The binder covers a surface of its target, a flavodoxin-like domain-containing protein, where helices meet a group of loops. The helical side presents aliphatic and aromatic side chains, the loops carry two tryptophans and a run of glycines, and lysines lie around the edges.

Target sequence: MKILIVYYSFEGSCKYVAEEISKNLNAEILELKPKTDVKTKGILKYVFGGKQAFSNEKPELLPLEKNINSYDFIFLGTPVWAWNYAPALKTFFSEHKIKEKKMALFCCSGGGKGKTLENMKKELCENEVMGEMEFVNVLKQTKYNMEAAVGNWVDNIMETF

The starting design is a helical minibinder of 71 residues: SRAYEEWLEGLFNLVVTVAGDVTAEELAGMSEDDAEAFFRRFARDNGYTDGERRAFVSAAMDAHRYMKRRQ

Structure prediction before any mutation:
Amino acid sequence: MKILIVYYSFEGSCKYVAEEISKNLNAEILELKPKTDVKTKGILKYVFGGKQAFSNEKPELLPLEKNINSYDFIFLGTPVWAWNYAPALKTFFSEHKIKEKKMALFCCSGGGKGKTLENMKKELCENEVMGEMEFVNVLKQTKYNMEAAVGNWVDNIMETF
Amino acid sequence: SRAYEEWLEGLFNLVVTVAGDVTAEELAGMSEDDAEAFFRRFARDNGYTDGERRAFVSAAMDAHRYMKRRQ
């Protein structure tokens, strides 16, 4: 079974989780990389343009370095931004249609996921979502606690095969 | 209004997540002076212009006051 971990990260939480999943499964990683600094623009766009302008943003991504369709199982991860998935994922969903894949979804938050995972599942309705997880305050956790949380989640997902 | 309150909630959530080194509870629990210092440092560390910083800090302080009342 060929596994890919796709994620967007800005302060390192989703990157940390993606790397831990990769260590557990020896899985390949694909980071979504916006061409512009979404971190700085994202907050200012929210302040000056409002929630709708922020939520409707589709930042241009650098070309993807892997063919997502060649993988059997896909992990997809996002930070929680204004109670939703990051704008980089909106571009990803619109430009890279995924269907008939087994998937697991995760988000990284500072406390509270809002509708992030629900909204991701709506975008991925042509797929089988095998699991979902919110990882809270990742960068403030001990290494041991994060290894245990990610390892347990991954083991639970893989046991369903 | 409820729309404005939702806007404040979203901004607060966004700042917490982007900062990555503070929990929602920690930020909401700060005094106004500590929260303002945090937001000014956040803006400085992210290279905001003076106009951007003023607009951001003003909105962020409204969000902090709102979230603090809800604790």

All effects on binding described here, and the structures behind them, are computed predictions and not experimental measurements. Each mutant makes two replacements in the parent, the best binder design up to that point, so its outcome belongs to the pair.

## Mutant 1

With Leu11 to Ile and Glu52 to Asp, the predicted grip on the target loosens. Ile11, in helix 1, still lies against target Tyr46 and Val47, while Asp52, in helix 4, keeps target Leu44 and adds Phe48. Binder Trp7 exchanges a hydrogen bond to target Tyr46 for one to the Val47 backbone. These shifts do not clearly explain the loss, and the starting design remains the parent.

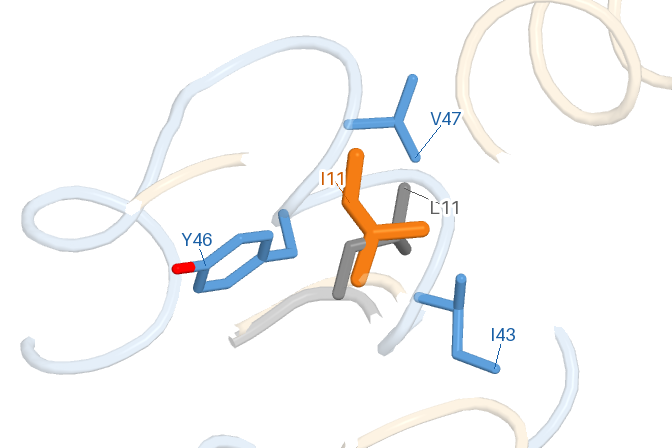
Leu11 to Ile, with the old side chain in gray, the new one in orange and target Ile43, Tyr46 and Val47 in blue. Throughout, dashed lines are the polar contacts of just the one model drawn; the text goes by what most predictions agree on, which may be fewer bonds.

## Mutant 2

Against the parent, the mutant with Trp7 to Met and Val22 to Ala loses on predicted affinity. Trp7, in helix 1, covers target Tyr46 and Val47 and hydrogen bonds to the Tyr46 backbone, whereas loop residue Val22 only grazes target Lys140. The mutant cannot be placed reliably on the target, so its contacts are unknown. Neither replacement is kept.

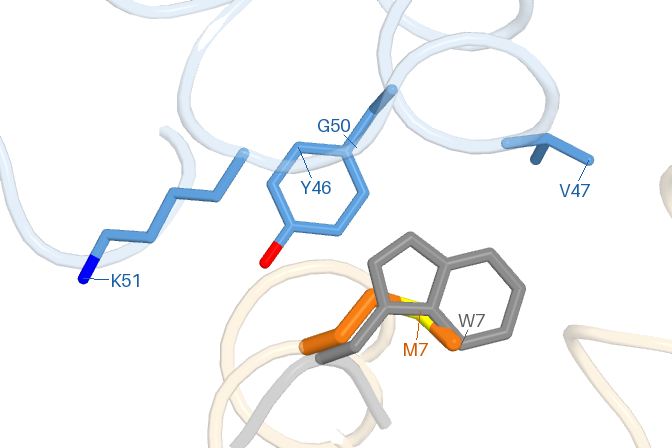
Trp7 to Met, beside target Tyr46, Val47, Gly50 and Lys51.

## Mutant 3

If the binder takes on Glu9 to Lys and Glu26 to Asp, its engagement with the target will likely be impaired. In the parent, Glu9 of helix 1 just reaches target Trp83, and Glu26 of helix 2 forms a salt bridge with target Lys140. The shorter aspartate may struggle to span that gap, but there is no dependable model of this complex to check.

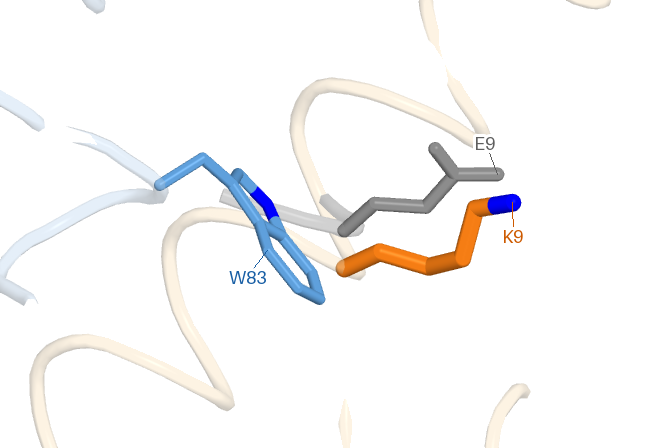
Glu9 to Lys, beside target Trp83.

## Mutant 4

Glu9 to Arg with Val18 to Thr gives a binder that is likely looser than the parent. Val18, in helix 1, sits among target Phe10, Lys39, Ile43 and Trp81. Threonine has a similar shape but would bring a hydroxyl into these largely nonpolar surroundings, while arginine reverses the charge near target Trp83. Either could hurt, and the mutant's binding geometry is uncertain.

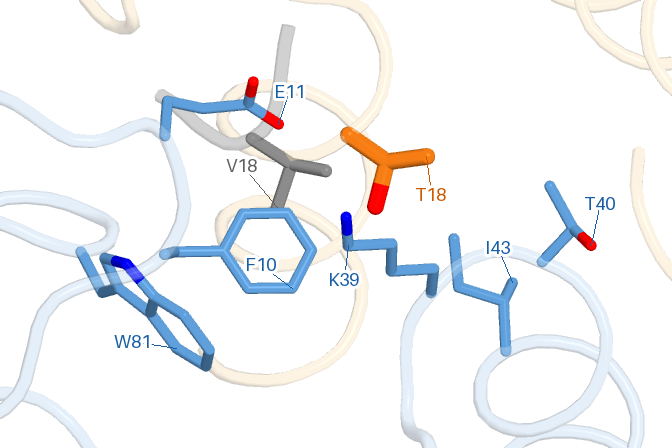
Val18 to Thr, among target Phe10, Lys39, Ile43 and Trp81.

## Mutant 5

With Leu14 to Met and Glu52 to Ser, the binder may well bind far less avidly, according to the prediction. Leu14 projects from helix 1 into a hydrophobic pocket of target Ile43, Tyr46, Phe54 and Trp81, and Glu52 rests on target Leu44. No trustworthy complex emerges for the mutant. One possibility is that flexible methionine fills the pocket less snugly than leucine.

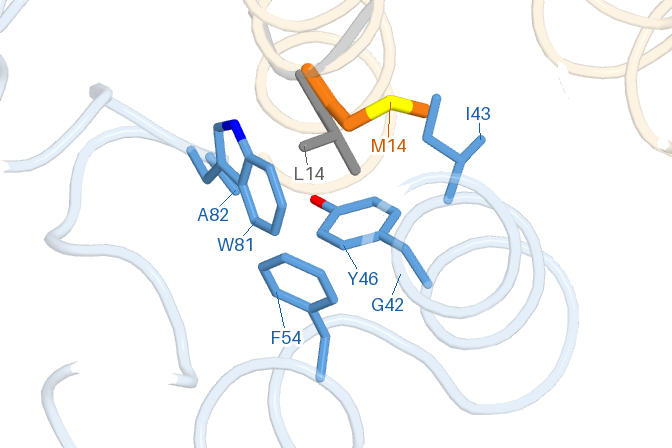
Leu14 to Met, overlaid on the parent's pose among target Ile43, Tyr46, Phe54 and Trp81.

## Mutant 6

With Trp7 to Tyr and Asn13 to Tyr, the modelled grip tightens greatly. Tyr7 keeps target Tyr46 and Val47, reaches Gly50, and directs its side-chain hydrogen bond to the backbone of Val47 instead of Tyr46. Further along helix 1, Asn13 hydrogen bonds to the backbone of target Ala82 and Trp83; Tyr13 gives this up and lies against Trp83, Gly110 and Gly111. Glycines leave their backbone exposed, which plausibly suits a flat ring.

Binder Glu9 also settles against target Trp83, binder Thr17 moves its hydrogen bond from target Val80 to Gly110, and binder Val16 loses touch with that glycine. This mutant becomes the parent.

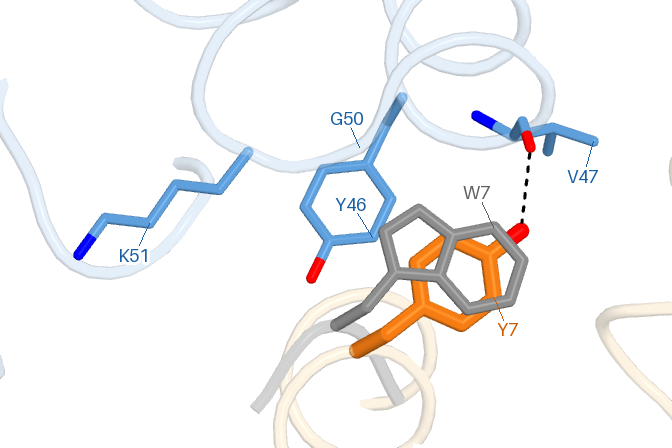
Trp7 to Tyr, beside target Tyr46, Val47, Gly50 and Lys51.

## Mutant 7

Against the new parent, Leu14 to Ile with Glu26 to Trp loses heavily on computed affinity. Ile14 retains the pocket contacts and adds target Ala82. Trp26 forfeits the salt bridge to target Lys140 without finding a stable partner, and binder Thr17 loses its bond to target Gly110. The missing charge pair and the different branching of isoleucine may both contribute.

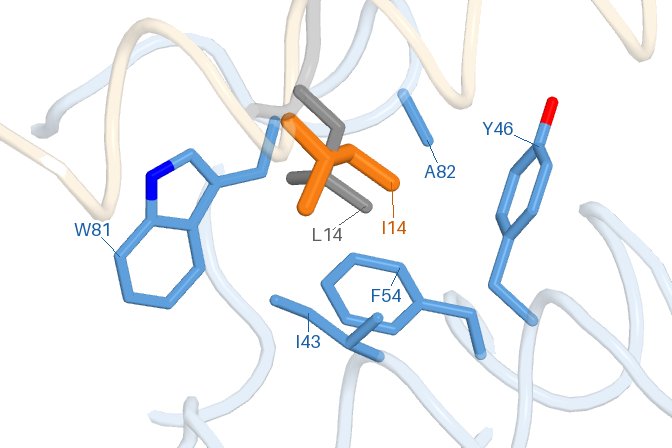
Leu14 to Ile, among target Ile43, Tyr46, Phe54, Trp81 and Ala82.

## Mutant 8

If the binder takes on Glu9 to Pro and Ala55 to Asp, its engagement is expected to be severely impaired. Position 9 still meets target Trp83, and position 55, in helix 4, still meets target Phe48, so lost contacts are not the explanation. Proline tends to disrupt a helix, and aspartate is costly to strip of water against an aromatic ring; either could be responsible.

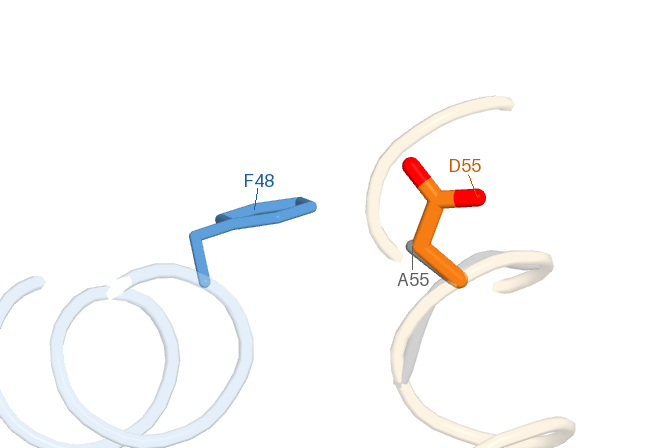
Ala55 to Asp, beside target Phe48.

## Mutant 9

Leu14 to Gln with Phe56 to Met gives a binder predicted to be much looser than the parent. Gln14 keeps target Phe54 and Trp81 and hydrogen bonds to the Ala82 backbone, but lets go of Ile43 and Tyr46. In helix 4, Met56 only brushes target Ile43, where phenylalanine sits firmly. Binder Thr17 and Val18 lose target Gly110 and Trp81, respectively. The new polar bond apparently cannot repay the lost packing.

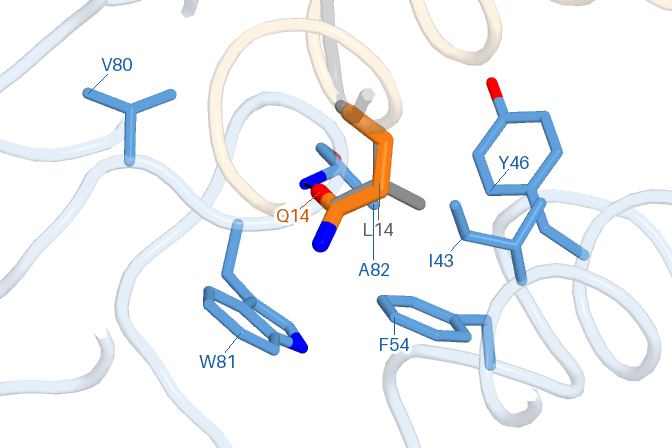
Leu14 to Gln, among target Ile43, Tyr46, Phe54, Trp81 and Ala82.

## Mutant 10

With Leu11 to Tyr and Leu14 to Met, the model suggests the binder may well bind far less avidly. Tyr11 adds target Ile43 to Tyr46 and Val47, and Met14 touches the same pocket residues as leucine. The contacts alone do not account for the drop, although the two new side chains could crowd each other around target Ile43 and Tyr46.

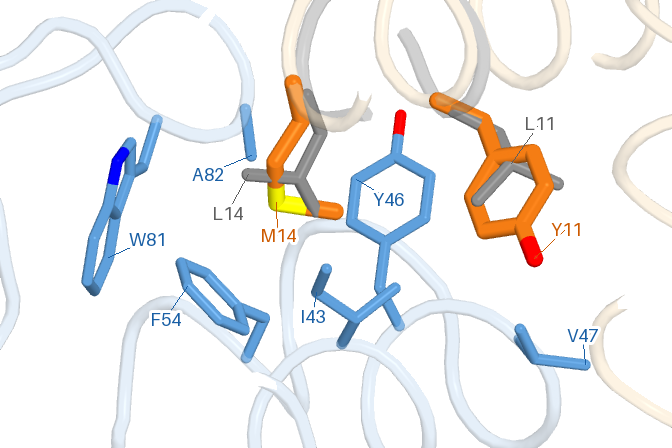
Leu14 to Met and Leu11 to Tyr, among target Ile43, Tyr46, Val47, Phe54 and Trp81.

## Mutant 11

With Tyr13 to Val and Ala59 to Met, the predicted grip loosens sharply. The mutant has no reliable placement, but valine seems too small to reproduce the contact of Tyr13 with target Trp83, Gly110 and Gly111. Methionine also adds bulk to helix 4 where Ala59 skims target Val47, so the loss cannot be pinned on position 13 alone.

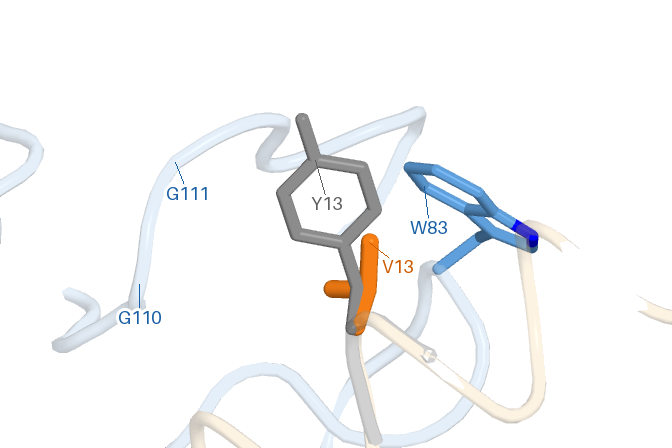
Tyr13 to Val, overlaid on the parent's pose beside target Trp83, Gly110 and Gly111.

## Mutant 12

Against the parent, Glu9 to Leu with Tyr13 to Glu loses by a wide margin on predicted affinity. Both new side chains touch target Trp83, but Glu13 no longer covers target Gly110 and Gly111, and binder Thr17 loses its bond to Gly110. Together with mutant 11, this suggests that the target's glycine loop prefers a broad ring to a small or charged side chain.

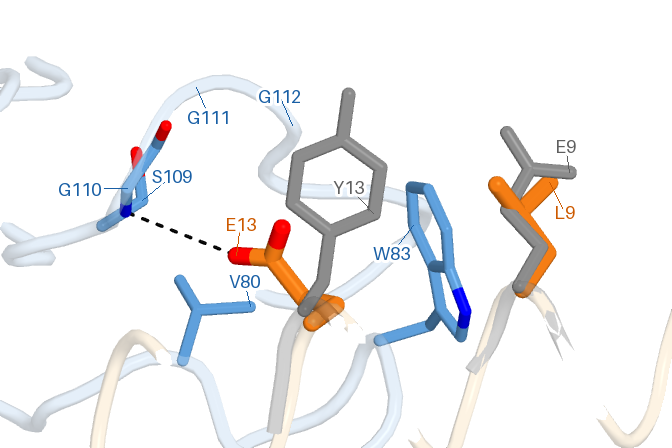
Tyr13 to Glu and Glu9 to Leu, beside target Trp83, Gly110, Gly111 and Gly112.

## Mutant 13

If the binder takes on Leu11 to Met and Glu26 to Gln, its modelled engagement is impaired. Met11 keeps target Tyr46 and Val47, while Gln26 has only a glancing contact with target Lys140. Glutamine matches glutamate in size but lacks its charge, making the lost salt bridge a plausible cause, though methionine may share the cost.

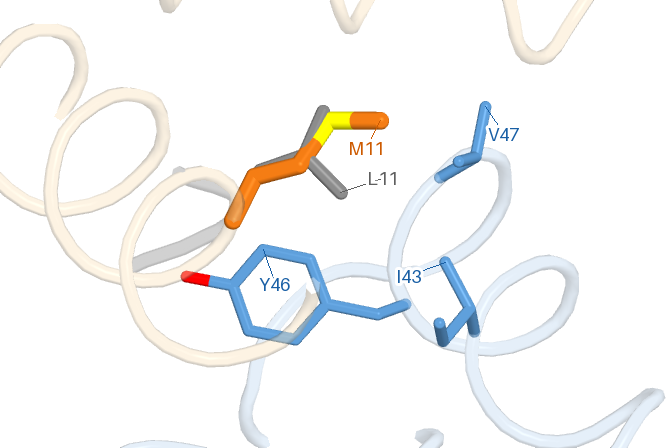
Leu11 to Met, beside target Ile43, Tyr46 and Val47.

## Mutant 14

Gly20 to Ala with Ala55 to Met gives a binder predicted to be on par with the parent. Loop residue Ala20 makes firmer contact with target Glu11 than glycine does, and Met55 stays on target Phe48. Binder Val16 regains target Gly110 as binder Thr17 leaves target Trp81. Position 55 seems to have room for a larger nonpolar group, but neither replacement is carried forward.

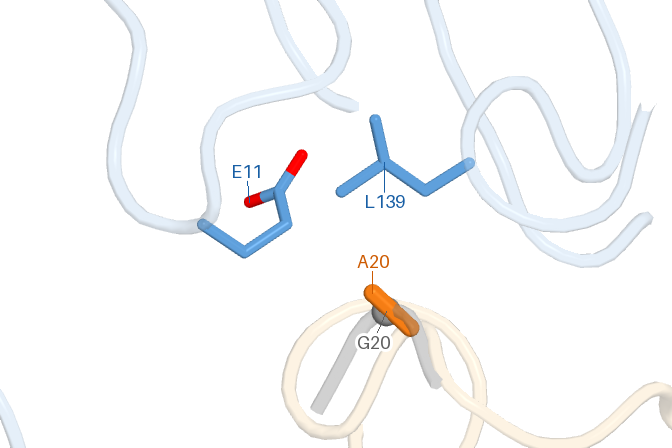
Gly20 to Ala, beside target Glu11 and Leu139.

## Mutant 15

With Ser1 to Asp and Ala24 to Pro, the binder is expected to bind far less avidly. Position 1 has no lasting target contact in either form. Pro24, in helix 2, stays in light contact with target Gly110 and also grazes Asn137, while binder Thr17 loses its bond to Gly110. Proline's rigid backbone may disturb the fit here, but these small changes explain little of so large a loss.

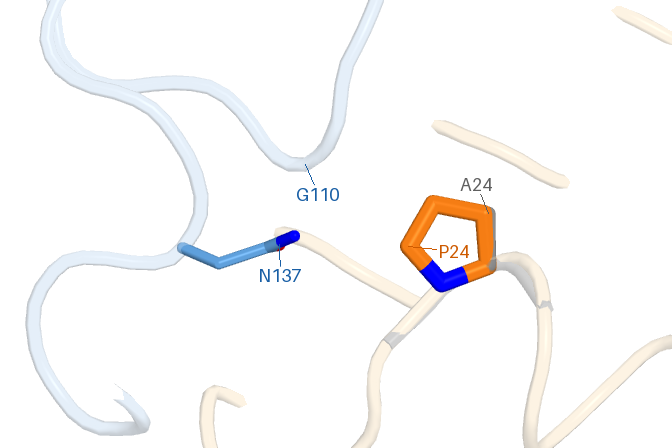
Ala24 to Pro, beside target Gly110 and Asn137.

## Mutant 16

With Thr17 to Asn and Asn46 to Phe, the computed grip tightens greatly. Thr17, in helix 1, touches target Trp81 and bonds to the Gly110 backbone. Asn17 instead lies against target Ser109 and hydrogen bonds to the backbone of Val80, Gly110 and Gly111. Its amide can both donate and accept, which probably helps it link the two loops.

In helix 3, binder Asn46 hardly reaches target Phe10, whereas Phe46 rests against target Lys39, whose long hydrocarbon stem may suit a ring. Binder Tyr13 also extends to target Gly112. Either replacement could drive the gain, and this mutant becomes the parent.

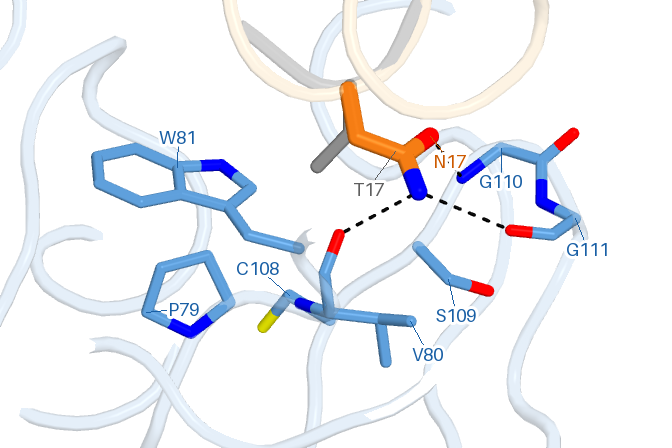
Thr17 to Asn, among target Val80, Trp81, Ser109, Gly110 and Gly111.

## Mutant 17

Against this parent, Leu11 to Trp with Ala19 to Asn loses heavily on predicted affinity. Trp11 keeps leucine's contacts with target Tyr46 and adds Ile43 and Val47, while position 19, in helix 1, remains at the fringe of target Glu11. As with tyrosine in mutant 10, a large ring at position 11 touches more of the target without helping. Crowding is possible, though the contacts do not show it.

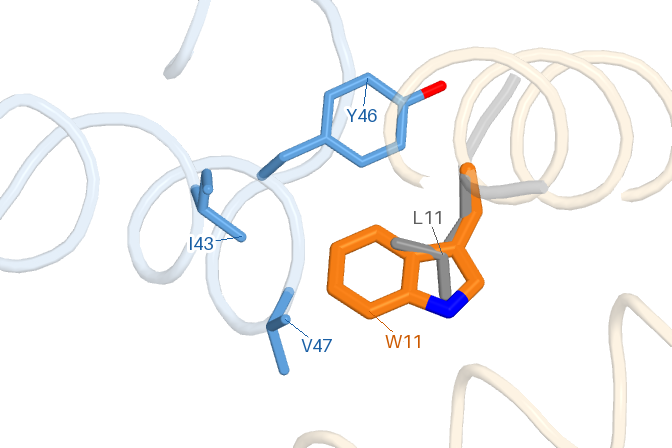
Leu11 to Trp, beside target Ile43, Tyr46 and Val47.

## Mutant 18

If the binder takes on Ala24 to Val and Glu52 to Ala, its engagement is expected to be preserved. Val24, like alanine, only skims target Gly110. Ala52 keeps target Leu44 but drops the parent's salt bridge to target Lys41. Binder Asp45 and Phe56 gain target Lys39 and Val47, respectively, while binder Thr23 loses target Asn137. The bridge appears dispensable or compensated, and the parent stays.

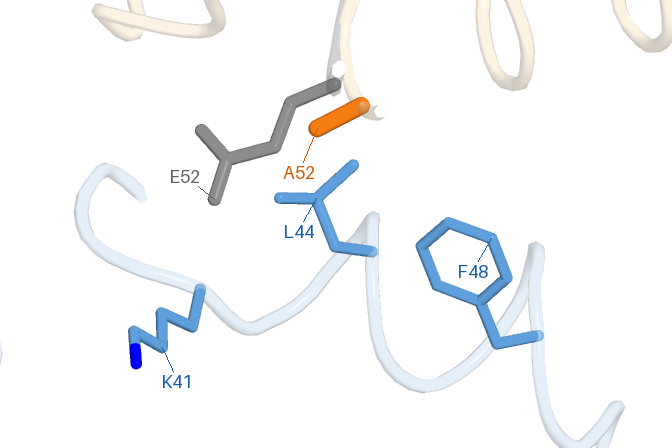
Glu52 to Ala, beside target Lys41, Leu44 and Phe48.

## Mutant 19

Tyr7 to Thr with Glu52 to Phe leaves predicted binding about level with the parent. Thr7 holds target Tyr46 but gives up Val47 and Gly50. Phe52 keeps target Leu44 and trades the Lys41 salt bridge for contact with Phe48, and binder Val18 gains target Val38. The new packing may offset the loss, or both positions may be tolerant in this parent. Neither replacement is kept.

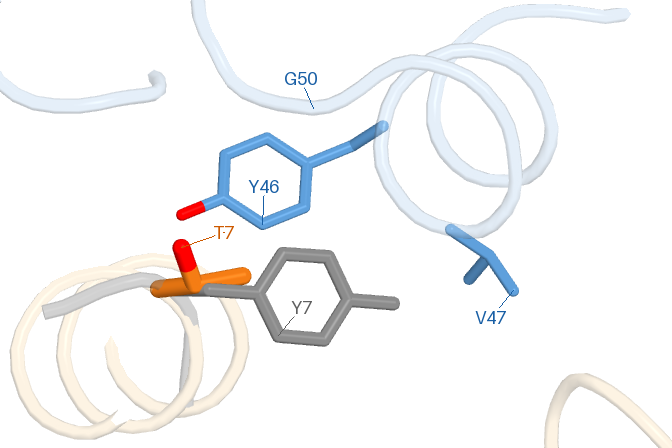
Tyr7 to Thr, beside target Tyr46, Val47 and Gly50.

## The resulting design

The best design overall is mutant 16, predicted to bind far better than the start and with a confidently modelled interface. It carries Trp7 to Tyr, Asn13 to Tyr, Thr17 to Asn and Asn46 to Phe.

Final sequence: SRAYEEYLEGLFYLVVNVAGDVTAEELAGMSEDDAEAFFRRFARDFGYTDGERRAFVSAAMDAHRYMKRRQ

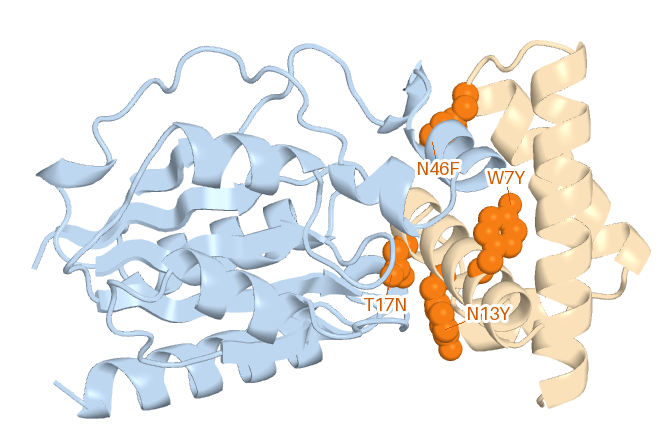
The whole final complex, with the target in pale blue, the binder in pale orange and side chains that differ from the start as orange spheres.

## What the target wants

The predictions favor an interface built on binder helix 1, though paired replacements make each positional preference an inference. Leu11, Leu14 and Val18 supply aliphatic side chains to the patch around target Ile43, Tyr46, Phe54 and Trp81, and every mutant that alters Leu14 fares far worse. At the target's glycine loop, the favored combination is an aromatic ring at binder position 13 and a backbone-bonding amide at 17.

Around this core, the predictions favor binder Glu26 opposite target Lys140, binder Phe46 against target Lys39 and binder Phe56 against target Ile43. Binder position 7 accepts tyrosine or threonine, 52 accepts glutamate, alanine or phenylalanine, and 55 accepts alanine or methionine, at least in the pairs tried.

In the binder, the predictions argue against polar groups at 14 and 18, bulky rings at 11, aspartate at 55, proline at 9 or 24, and giving up Glu9 or Glu26. Side chains that fit their site appear to matter more than ones that simply touch more of the target.